# Substitutions in a nanobody against the replication protein A 14 kDa subunit

The starting design is a nanobody (VHH) modelled against the 14 kDa subunit of replication protein A from Heteroscleromorpha. All structures and effects described here come from computational prediction, not measurement, and real binding may differ.

Target sequence: MDGPKTRVNFSMLPKHAGQYVCVVGKNLGVGPGGMTLSLETSDQQKMTAHFSKPQKDPLSAYVELVGKVGPDLSLQVERAVSFGSEFDLDAYNEVVQLSAQLPAIFPSSSY

Starting nanobody: QVQLQESGGGLVQAGGSLRLSCAASGRTSSLNSMGWFRKAPGKEREFVAAIIWSVDYTYYADSVKGRFAFSRDNAKNTVYLQMNSLKPEDTAVYYCVATDLNLGGTIETGENVYWGQGTQVTVSS

The two are predicted to dock like this:
């Protein structure tokens, strides 16, 4: 059973190196062999997500990724969930920024 | 449209130090990451150290952590790699790399990845 996963944007990743986090972003495409995904974060940074197996099912334009933050600020994905073709990343980023400022009020996302 | 020029390589005895420099010129305003890779004969190119500008984050390969120090001069678009306690296994051609992406990805396959020509570092026992 995984513990709570903090929802983050890219600017928060250095504080979570080696930890599991939840990132929501725009799917920019899957790399050769289906082992990587390029993601645009809610704070408009591009990052790489790595899968342990080739992705069999297509992911939607917006995705939620849960995984471990690497030392290079990439994500080793444990779970990926499609959010569909539309999602308000600007609103999501505001919530993420607020939760970082007020952690006593915004518990970690755990499901 | 970005040019990278390395300098500072050379021959040094084990335990010694060298300082590598990499100066970026051209259309540098879009760069977000710079770093160093190295290639030894018979081995694949390996990551050494990098910085991601947008979050002021520097990271190192385990094999060099504690011995190498990355620094920069923002006014000159120049990064440095201070290499201390050098070992024969550090012998390689060192390449500067820069990209408009974050270096958390596949550095060698990115569309906007720029490489220097390399500088030889040789560490004798």

Residues are numbered sequentially along each chain, not by an antibody scheme. Those labelled "target" belong to the target, and all others to the nanobody.

CDR2 supplies most of the initial interface. Ile52, Val55 and Tyr57 cover a largely hydrophobic patch made of target Phe10, Ser11, Pro14 and Leu73, while Tyr59 rests against target Pro71 and Asp72. Ser54 hydrogen-bonds to target Gln45, and Tyr57 to the backbone of target Pro71. In CDR3, Leu101 lies against target Lys46, and Asn102 bonds to that lysine's backbone while touching target Phe10.

## 1. p.Ile52Leu/p.Ser54Gly/p.Tyr57Asn/p.Thr106Val

Ile52 and Tyr57 sit on the hydrophobic patch, Ser54 bonds to target Gln45, and Thr106 has no regular partner. The variant is predicted to impair binding severely, so the starting design remains the running best.

No reliable binding mode emerges. Asparagine cannot cover the surface that a tyrosine ring does, which may contribute, but the four effects cannot be separated.

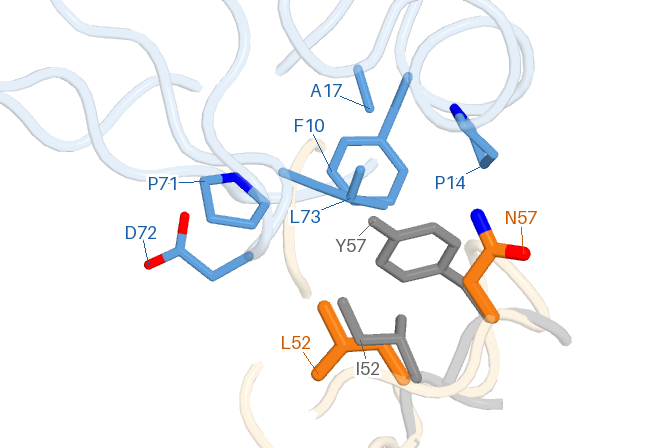
Substitutions p.Tyr57Asn/p.Ile52Leu, overlaid on the earlier pose, with old side chains gray, new ones orange, and target residues including Phe10, Pro14 and Leu73 blue. Each close-up shows one of several predicted models, with close polar atoms joined by dashes; the discussion ignores those that don't recur across predictions.

## 2. p.Tyr57Arg/p.Gly104Val/p.Gly105Leu

Tyr57 touches target Pro14 and Leu73 and bonds to target Pro71. Gly104 only grazes target Thr48, His50, Asp72 and Ser74, and Gly105 makes no lasting contact. The combination is predicted to destabilize the complex greatly and is dropped.

The nanobody's placement becomes uncertain. A charge on the hydrophobic patch could be responsible, as could the loss of two flexible glycines.

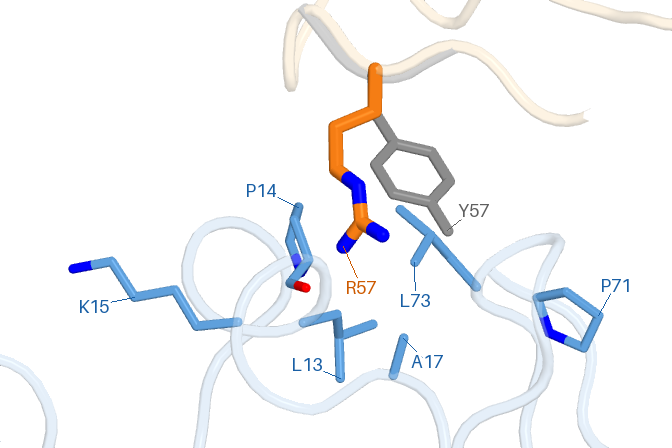
Substitution p.Tyr57Arg, overlaid on the earlier pose, near target Pro14, Pro71 and Leu73.

## 3. p.Leu31Ile/p.Asp56Gly/p.Leu103Asn/p.Glu108Ile

Leu103 brushes target Asp72, and the other three residues have no consistent contact. This set is predicted to diminish binding sharply and is not kept.

There is no dependable pose to inspect, and the sparse original contacts do not explain the loss.

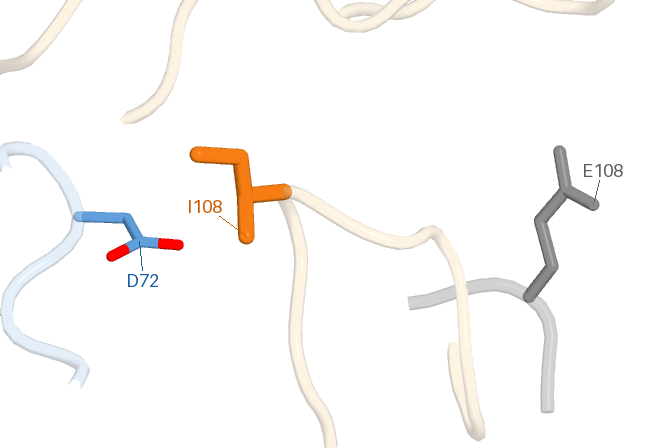
Substitution p.Glu108Ile, overlaid on the earlier pose, beside target Asp72.

## 4. p.Ile107Leu

Ile107 lies in CDR3 without engaging the target. Exchanging it for its isomer is predicted to leave binding about the same, and isoleucine stays.

Leu107 also finds no partner, consistent with the neutral result.

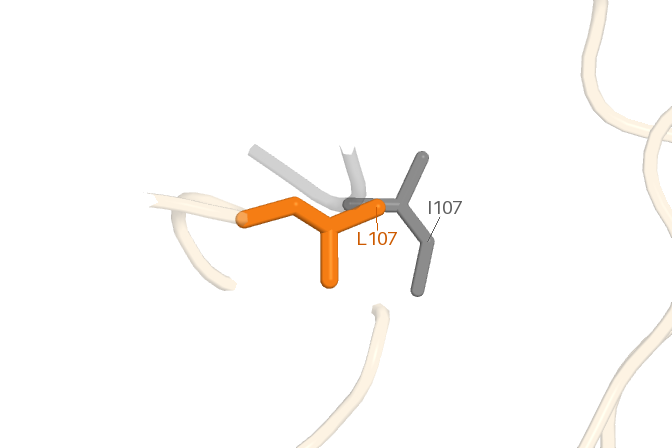
Substitution p.Ile107Leu, with no target residue near enough to draw.

## 5. p.Gly104Phe

Gly104, in CDR3, skims target Thr48, His50, Asp72 and Ser74. Adding an aromatic ring is predicted to impair binding, and the running best is unchanged.

Phe104 makes only glancing contact with target Lys46 and Asp72, while the bond from Ser54 to target Gln45 disappears. In this setting the ring seems to add bulk without finding a surface to cover.

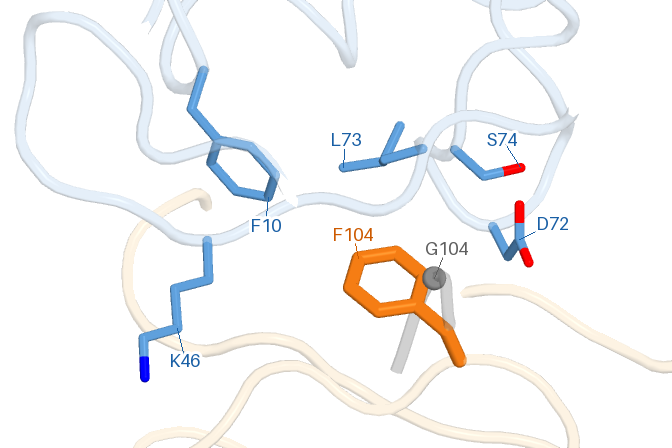
Substitution p.Gly104Phe among target residues including Phe10, Lys46 and Asp72.

## 6. p.Val55Ile

Val55, in CDR2, nestles against target Phe10, Ser11 and Pro14. Lengthening it by one carbon is predicted to destabilize the complex severely, so valine stays.

The variant cannot be placed with confidence. The fit at this spot may be too tight for a larger side chain, at least in the starting pose.

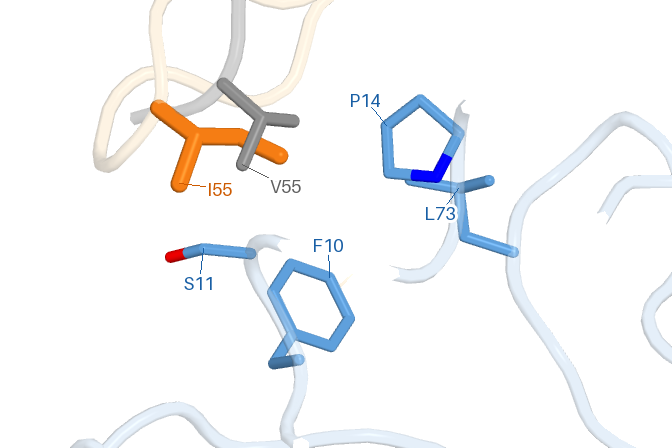
Substitution p.Val55Ile with target Phe10, Ser11, Pro14 and Leu73.

## 7. p.Ser54Ala

Ser54, in CDR2, hydrogen-bonds to target Gln45. Removing its hydroxyl is predicted to make little difference to binding, and serine is retained.

Ala54 rests against the same glutamine. Either the bond contributes little, or the methyl contact compensates for it.

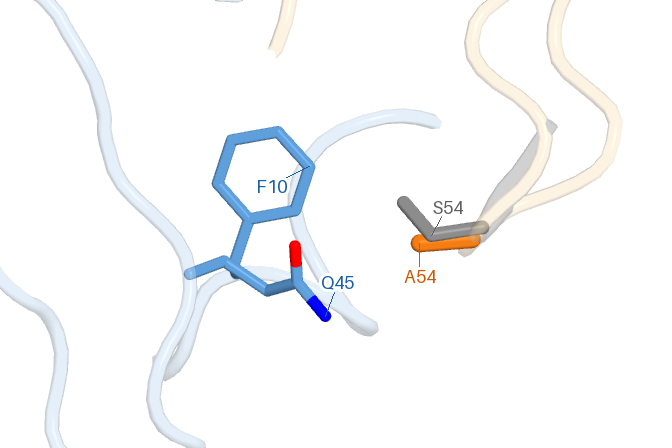
Substitution p.Ser54Ala beside target Phe10 and Gln45.

## 8. p.Ile52Leu/p.Gly104Ala/p.Gly105Gln/p.Thr106Ser

Ile52 contacts target Phe10 and Leu73. Of the three CDR3 residues, only Gly104 reaches the target, and then faintly. The variant is predicted to diminish binding greatly and is set aside.

No convincing pose is found. Altered branching at position 52 and reduced CDR3 flexibility are both plausible causes.

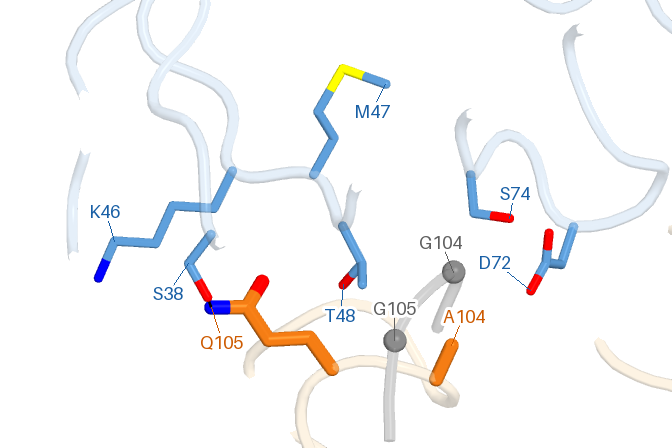
Substitutions p.Gly105Gln/p.Gly104Ala near target Lys46, Thr48 and Asp72.

## 9. p.Val55Ala/p.Tyr57Leu/p.Asn102Ser/p.Leu103Val

Val55, Tyr57 and Asn102 all touch the hydrophobic patch, the latter two also bond to the target backbone, and Leu103 grazes target Asp72. Shrinking all four is predicted to impair binding heavily, and none of the changes is kept.

The binding mode is unresolved, perhaps because so much nonpolar contact is removed together with hydrogen-bonding groups.

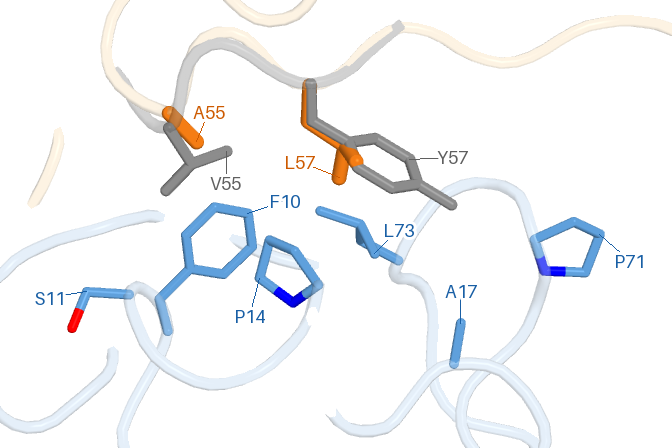
Substitutions p.Tyr57Leu/p.Val55Ala, overlaid on the earlier pose, with target Phe10, Pro14, Pro71 and Leu73.

## 10. p.Leu31Ile/p.Trp53Leu/p.Leu103Asp/p.Ile107Leu

Apart from Leu103, which lightly touches target Asp72, these residues have no persistent contacts. Together the substitutions are predicted to destabilize the complex greatly, leaving the starting design in place.

No trustworthy pose results. Asp103 might repel target Asp72, or Trp53 might support the shape of CDR2, but neither is tested alone.

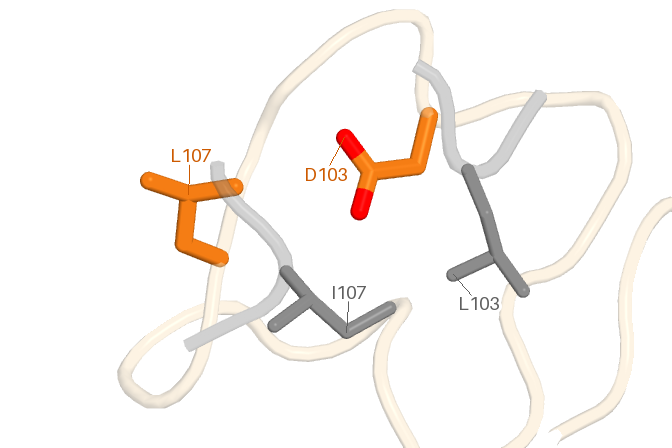
Substitutions p.Ile107Leu/p.Leu103Asp, overlaid on the earlier pose, with no target residue in drawing range.

## 11. p.Leu101Pro/p.Gly104Phe/p.Glu108Met/p.Thr109Arg

All four positions are in CDR3. Leu101 leans on target Lys46, Gly104 skims the surface around target Thr48, and Glu108 and Thr109 lack regular partners. The variant is predicted to improve binding and becomes the running best.

The nanobody settles into a different position. Pro101 still meets target Lys46, and Phe104 now covers target Gly29, Val30, Gly31, Leu37 and Ser38. Met108 lies against target Pro71 and Asp72, and Arg109 both contacts and hydrogen-bonds to target His50. Asn102 gains a bond to target Lys46 and Thr106 one to target Asp72, while Val55 leaves target Ser11.

The target's glycines expose backbone that should suit a flat ring. Since p.Gly104Phe alone was unfavorable, the accompanying substitutions probably help the ring reach this surface.

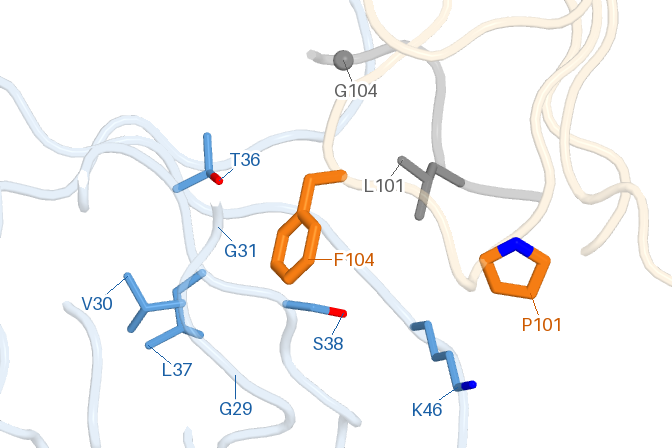
Substitutions p.Gly104Phe/p.Leu101Pro, with the old binder overlaid on the new pose, near target Gly29, Val30, Gly31, Ser38 and Lys46.

## 12. p.Tyr57Met/p.Asn102Asp/p.Thr106Tyr/p.Arg109Lys

Tyr57, Asn102, Thr106 and Arg109 hydrogen-bond to target Pro71, Lys46, Asp72 and His50, respectively. Replacing them is predicted to diminish binding drastically, so variant 11 stands.

The pose is no longer well defined. Disturbing several bonds at once is a likely cause, as even lysine differs from arginine in reach and geometry.

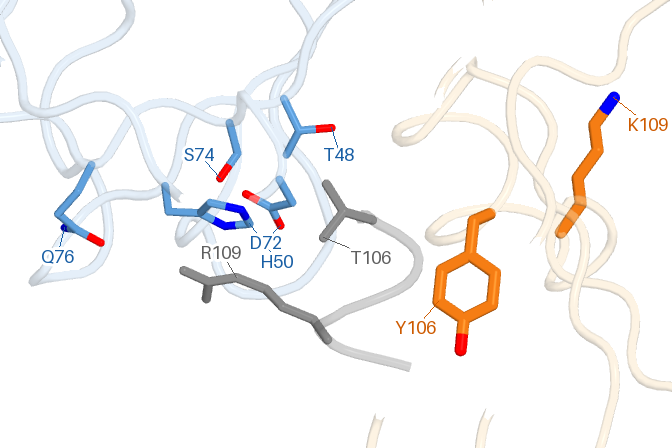
Substitutions p.Thr106Tyr/p.Arg109Lys, overlaid on the earlier pose, near target Thr48, His50 and Asp72.

## 13. p.Tyr59Trp

Tyr59, in CDR2, rests on target Pro71 and Asp72. The larger ring is predicted to impair binding and is not adopted.

Trp59 keeps both partners, but Thr106 loses its hold on target Asp72 and Arg109 its bond to target His50. The extra bulk may displace CDR3, which shares this target loop.

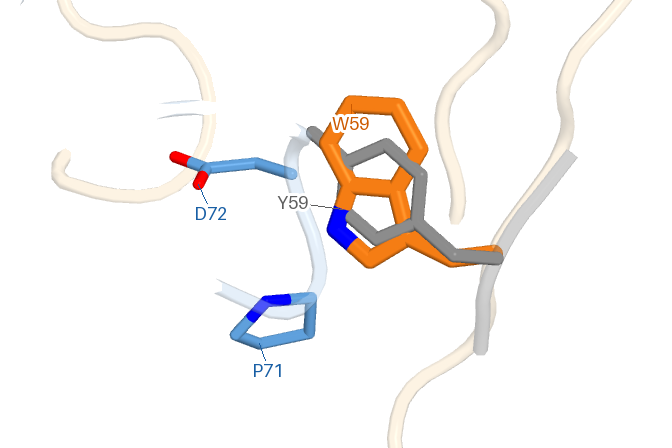
Substitution p.Tyr59Trp beside target Pro71 and Asp72.

## 14. p.Pro101Leu

Pro101 touches target Lys46. Restoring the original leucine is predicted to destabilize the complex, so proline stays.

Leu101 hydrogen-bonds to that lysine through its own backbone instead. This reversion isolates a contribution from proline, whose ring may hold CDR3 in a favorable shape.

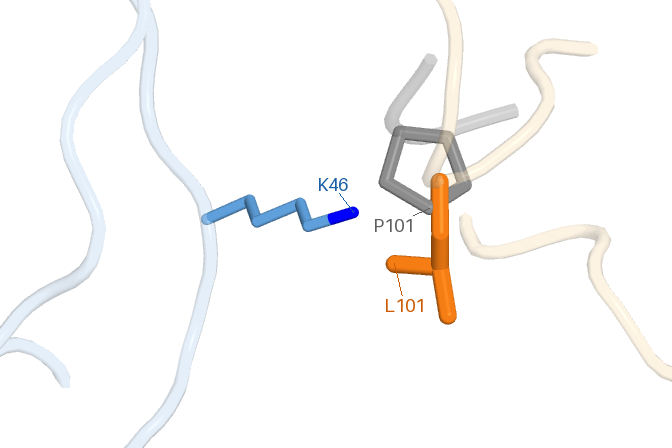
Substitution p.Pro101Leu next to target Lys46.

## 15. p.Ser54Ile/p.Phe104Tyr/p.Thr106Lys

Ser54 bonds to target Gln45, Phe104 covers the surface around target Val30, and Thr106 bonds to target Asp72. The variant is predicted to impair binding severely and is discarded.

The nanobody moves. Ile54 meets target Phe10 and Gln45, and Val55 regains target Ser11, but Tyr104 only brushes target Lys46 and Thr48, and Lys106 has no stable partner. The bonds from Asn102 to target Lys46 and from Arg109 to target His50 vanish. This loosening of CDR3 probably explains the result, although any of the substitutions could trigger it.

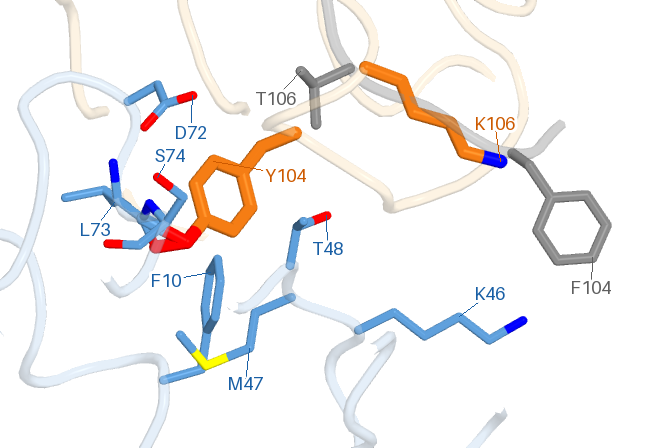
Substitutions p.Phe104Tyr/p.Thr106Lys, with the old binder overlaid on the new pose, near target Lys46, Thr48 and Asp72.

## 16. p.Ser29Phe/p.Thr99Lys/p.Leu103Ala

Ser29 is in CDR1 and Thr99 and Leu103 are in CDR3, none in sustained contact with the target. The trio is predicted to boost binding and is carried forward in the new running best.

The replacements make no lasting contacts either, so direct interactions do not explain the gain. An effect on loop conformation is possible.

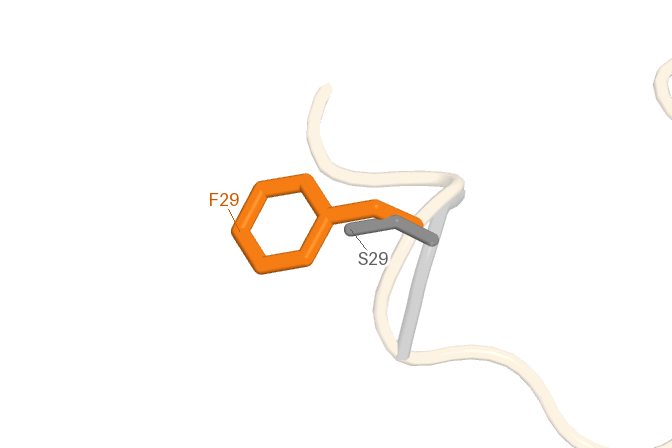
Substitution p.Ser29Phe, with no target residue close enough to show.

## 17. p.Trp53Leu/p.Val55Ile/p.Phe104Ile/p.Met108Val

Trp53 has no regular partner, and Val55 touches target Phe10 and Pro14. Phe104 spans target Gly29 through Pro32 and Ser38, and Met108 meets target Pro71 and Asp72. The set is predicted to diminish binding greatly, so variant 16 stands.

Leu53 remains unengaged and Ile55 keeps valine's partners. However, Ile104 reaches only target Gly31 and Val108 only target Asp72, from which Thr106 detaches. The smaller, branched CDR3 side chains appear to cover too little, though p.Val55Ile, unfavorable alone earlier, may also contribute.

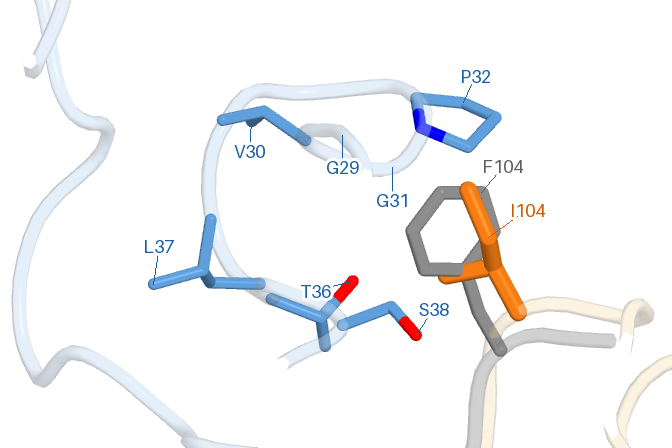
Substitution p.Phe104Ile with target Gly29, Val30, Gly31, Pro32 and Ser38.

## 18. p.Met108Arg

Met108 lies across target Pro71 and Asp72. Arginine here is predicted to destabilize the complex severely, and methionine is kept.

The nanobody repositions, and Arg108 finds no steady partner despite the chance of a salt bridge with target Asp72. The site seems to favor nonpolar contact over a complementary charge.

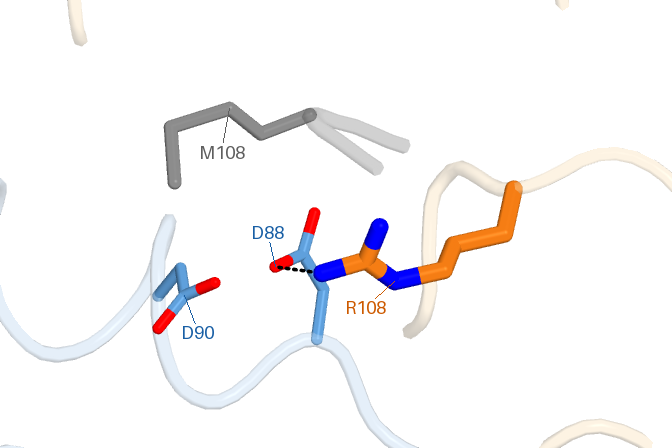
Substitution p.Met108Arg, with the old binder overlaid on the new pose, near target Asp88 and Asp90.

## 19. p.Ile107Leu

Ile107, now within a remodelled CDR3, still has no consistent target contact. The substitution is predicted to improve binding and joins the running best.

Leu107 does not engage the target either, while Pro101 parts from target Lys46 and Thr106 from target Asp72. These changes do not account for the gain. The same substitution was neutral in variant 4, so its effect probably depends on the surrounding loop.

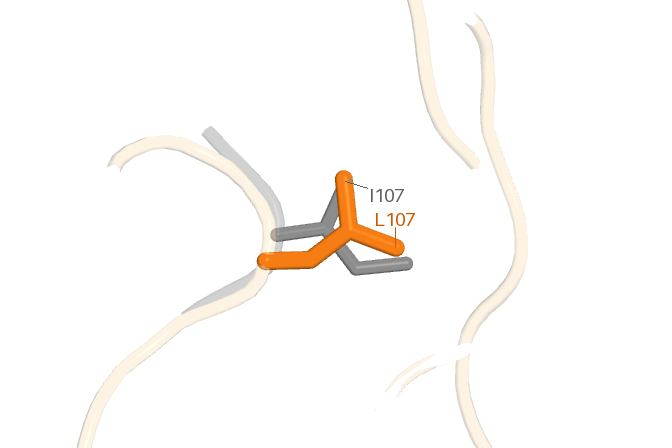
Substitution p.Ile107Leu, with no target residue near enough to appear.

## The resulting design and what the target wants

Variant 19 is the overall best and is predicted to bind far better than the starting design. It carries p.Ser29Phe/p.Thr99Lys/p.Leu101Pro/p.Leu103Ala/p.Gly104Phe/p.Ile107Leu/p.Glu108Met/p.Thr109Arg, and its interface is modelled with confidence.

Final sequence: QVQLQESGGGLVQAGGSLRLSCAASGRTFSLNSMGWFRKAPGKEREFVAAIIWSVDYTYYADSVKGRFAFSRDNAKNTVYLQMNSLKPEDTAVYYCVAKDPNAFGTLMRGENVYWGQGTQVTVSS

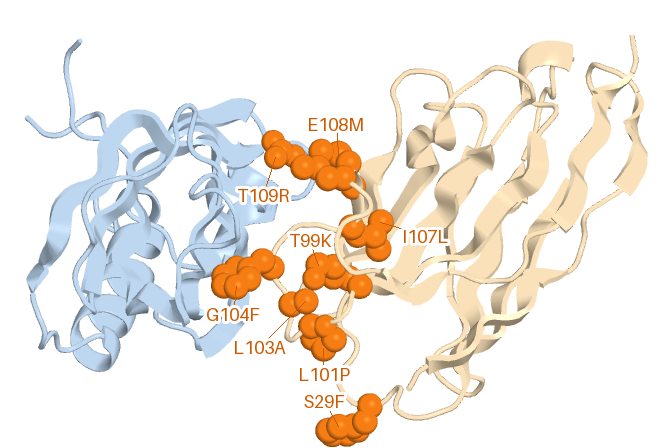
The whole final complex, with the target pale blue, the nanobody pale orange, and side chains that differ from the start as orange spheres.

The predictions favor keeping the original CDR2. Aliphatic Ile52, compact Val55 and aromatic Tyr57 cover target Phe10, Pro14 and Leu73, with Tyr57 also bonding to the backbone of target Pro71. Tyrosine is preferred to tryptophan at position 59, and either serine or alanine serves at position 54 in the starting pose.

In CDR3, they favor a flat, nonpolar Phe104 over target Gly29 through Pro32 and Ser38, a flexible, uncharged Met108 on target Pro71 and Asp72, and a hydrogen-bonding Arg109 at target His50. Thr106 and the backbone of Gly105 engage target Thr48. Pro101, Leu107 and the group of Phe29, Lys99 and Ala103 appear to help indirectly, perhaps by shaping the loops.

The predictions argue against extra bulk at positions 55 and 59, arginine at 108, and a return to leucine at 101. Every variant that replaces Tyr57 or Phe104 also fares much worse, although always alongside other substitutions. Phe104 itself is favored only in the remodelled CDR3, which suggests that this target needs both a suitable side chain and a loop able to put it in place.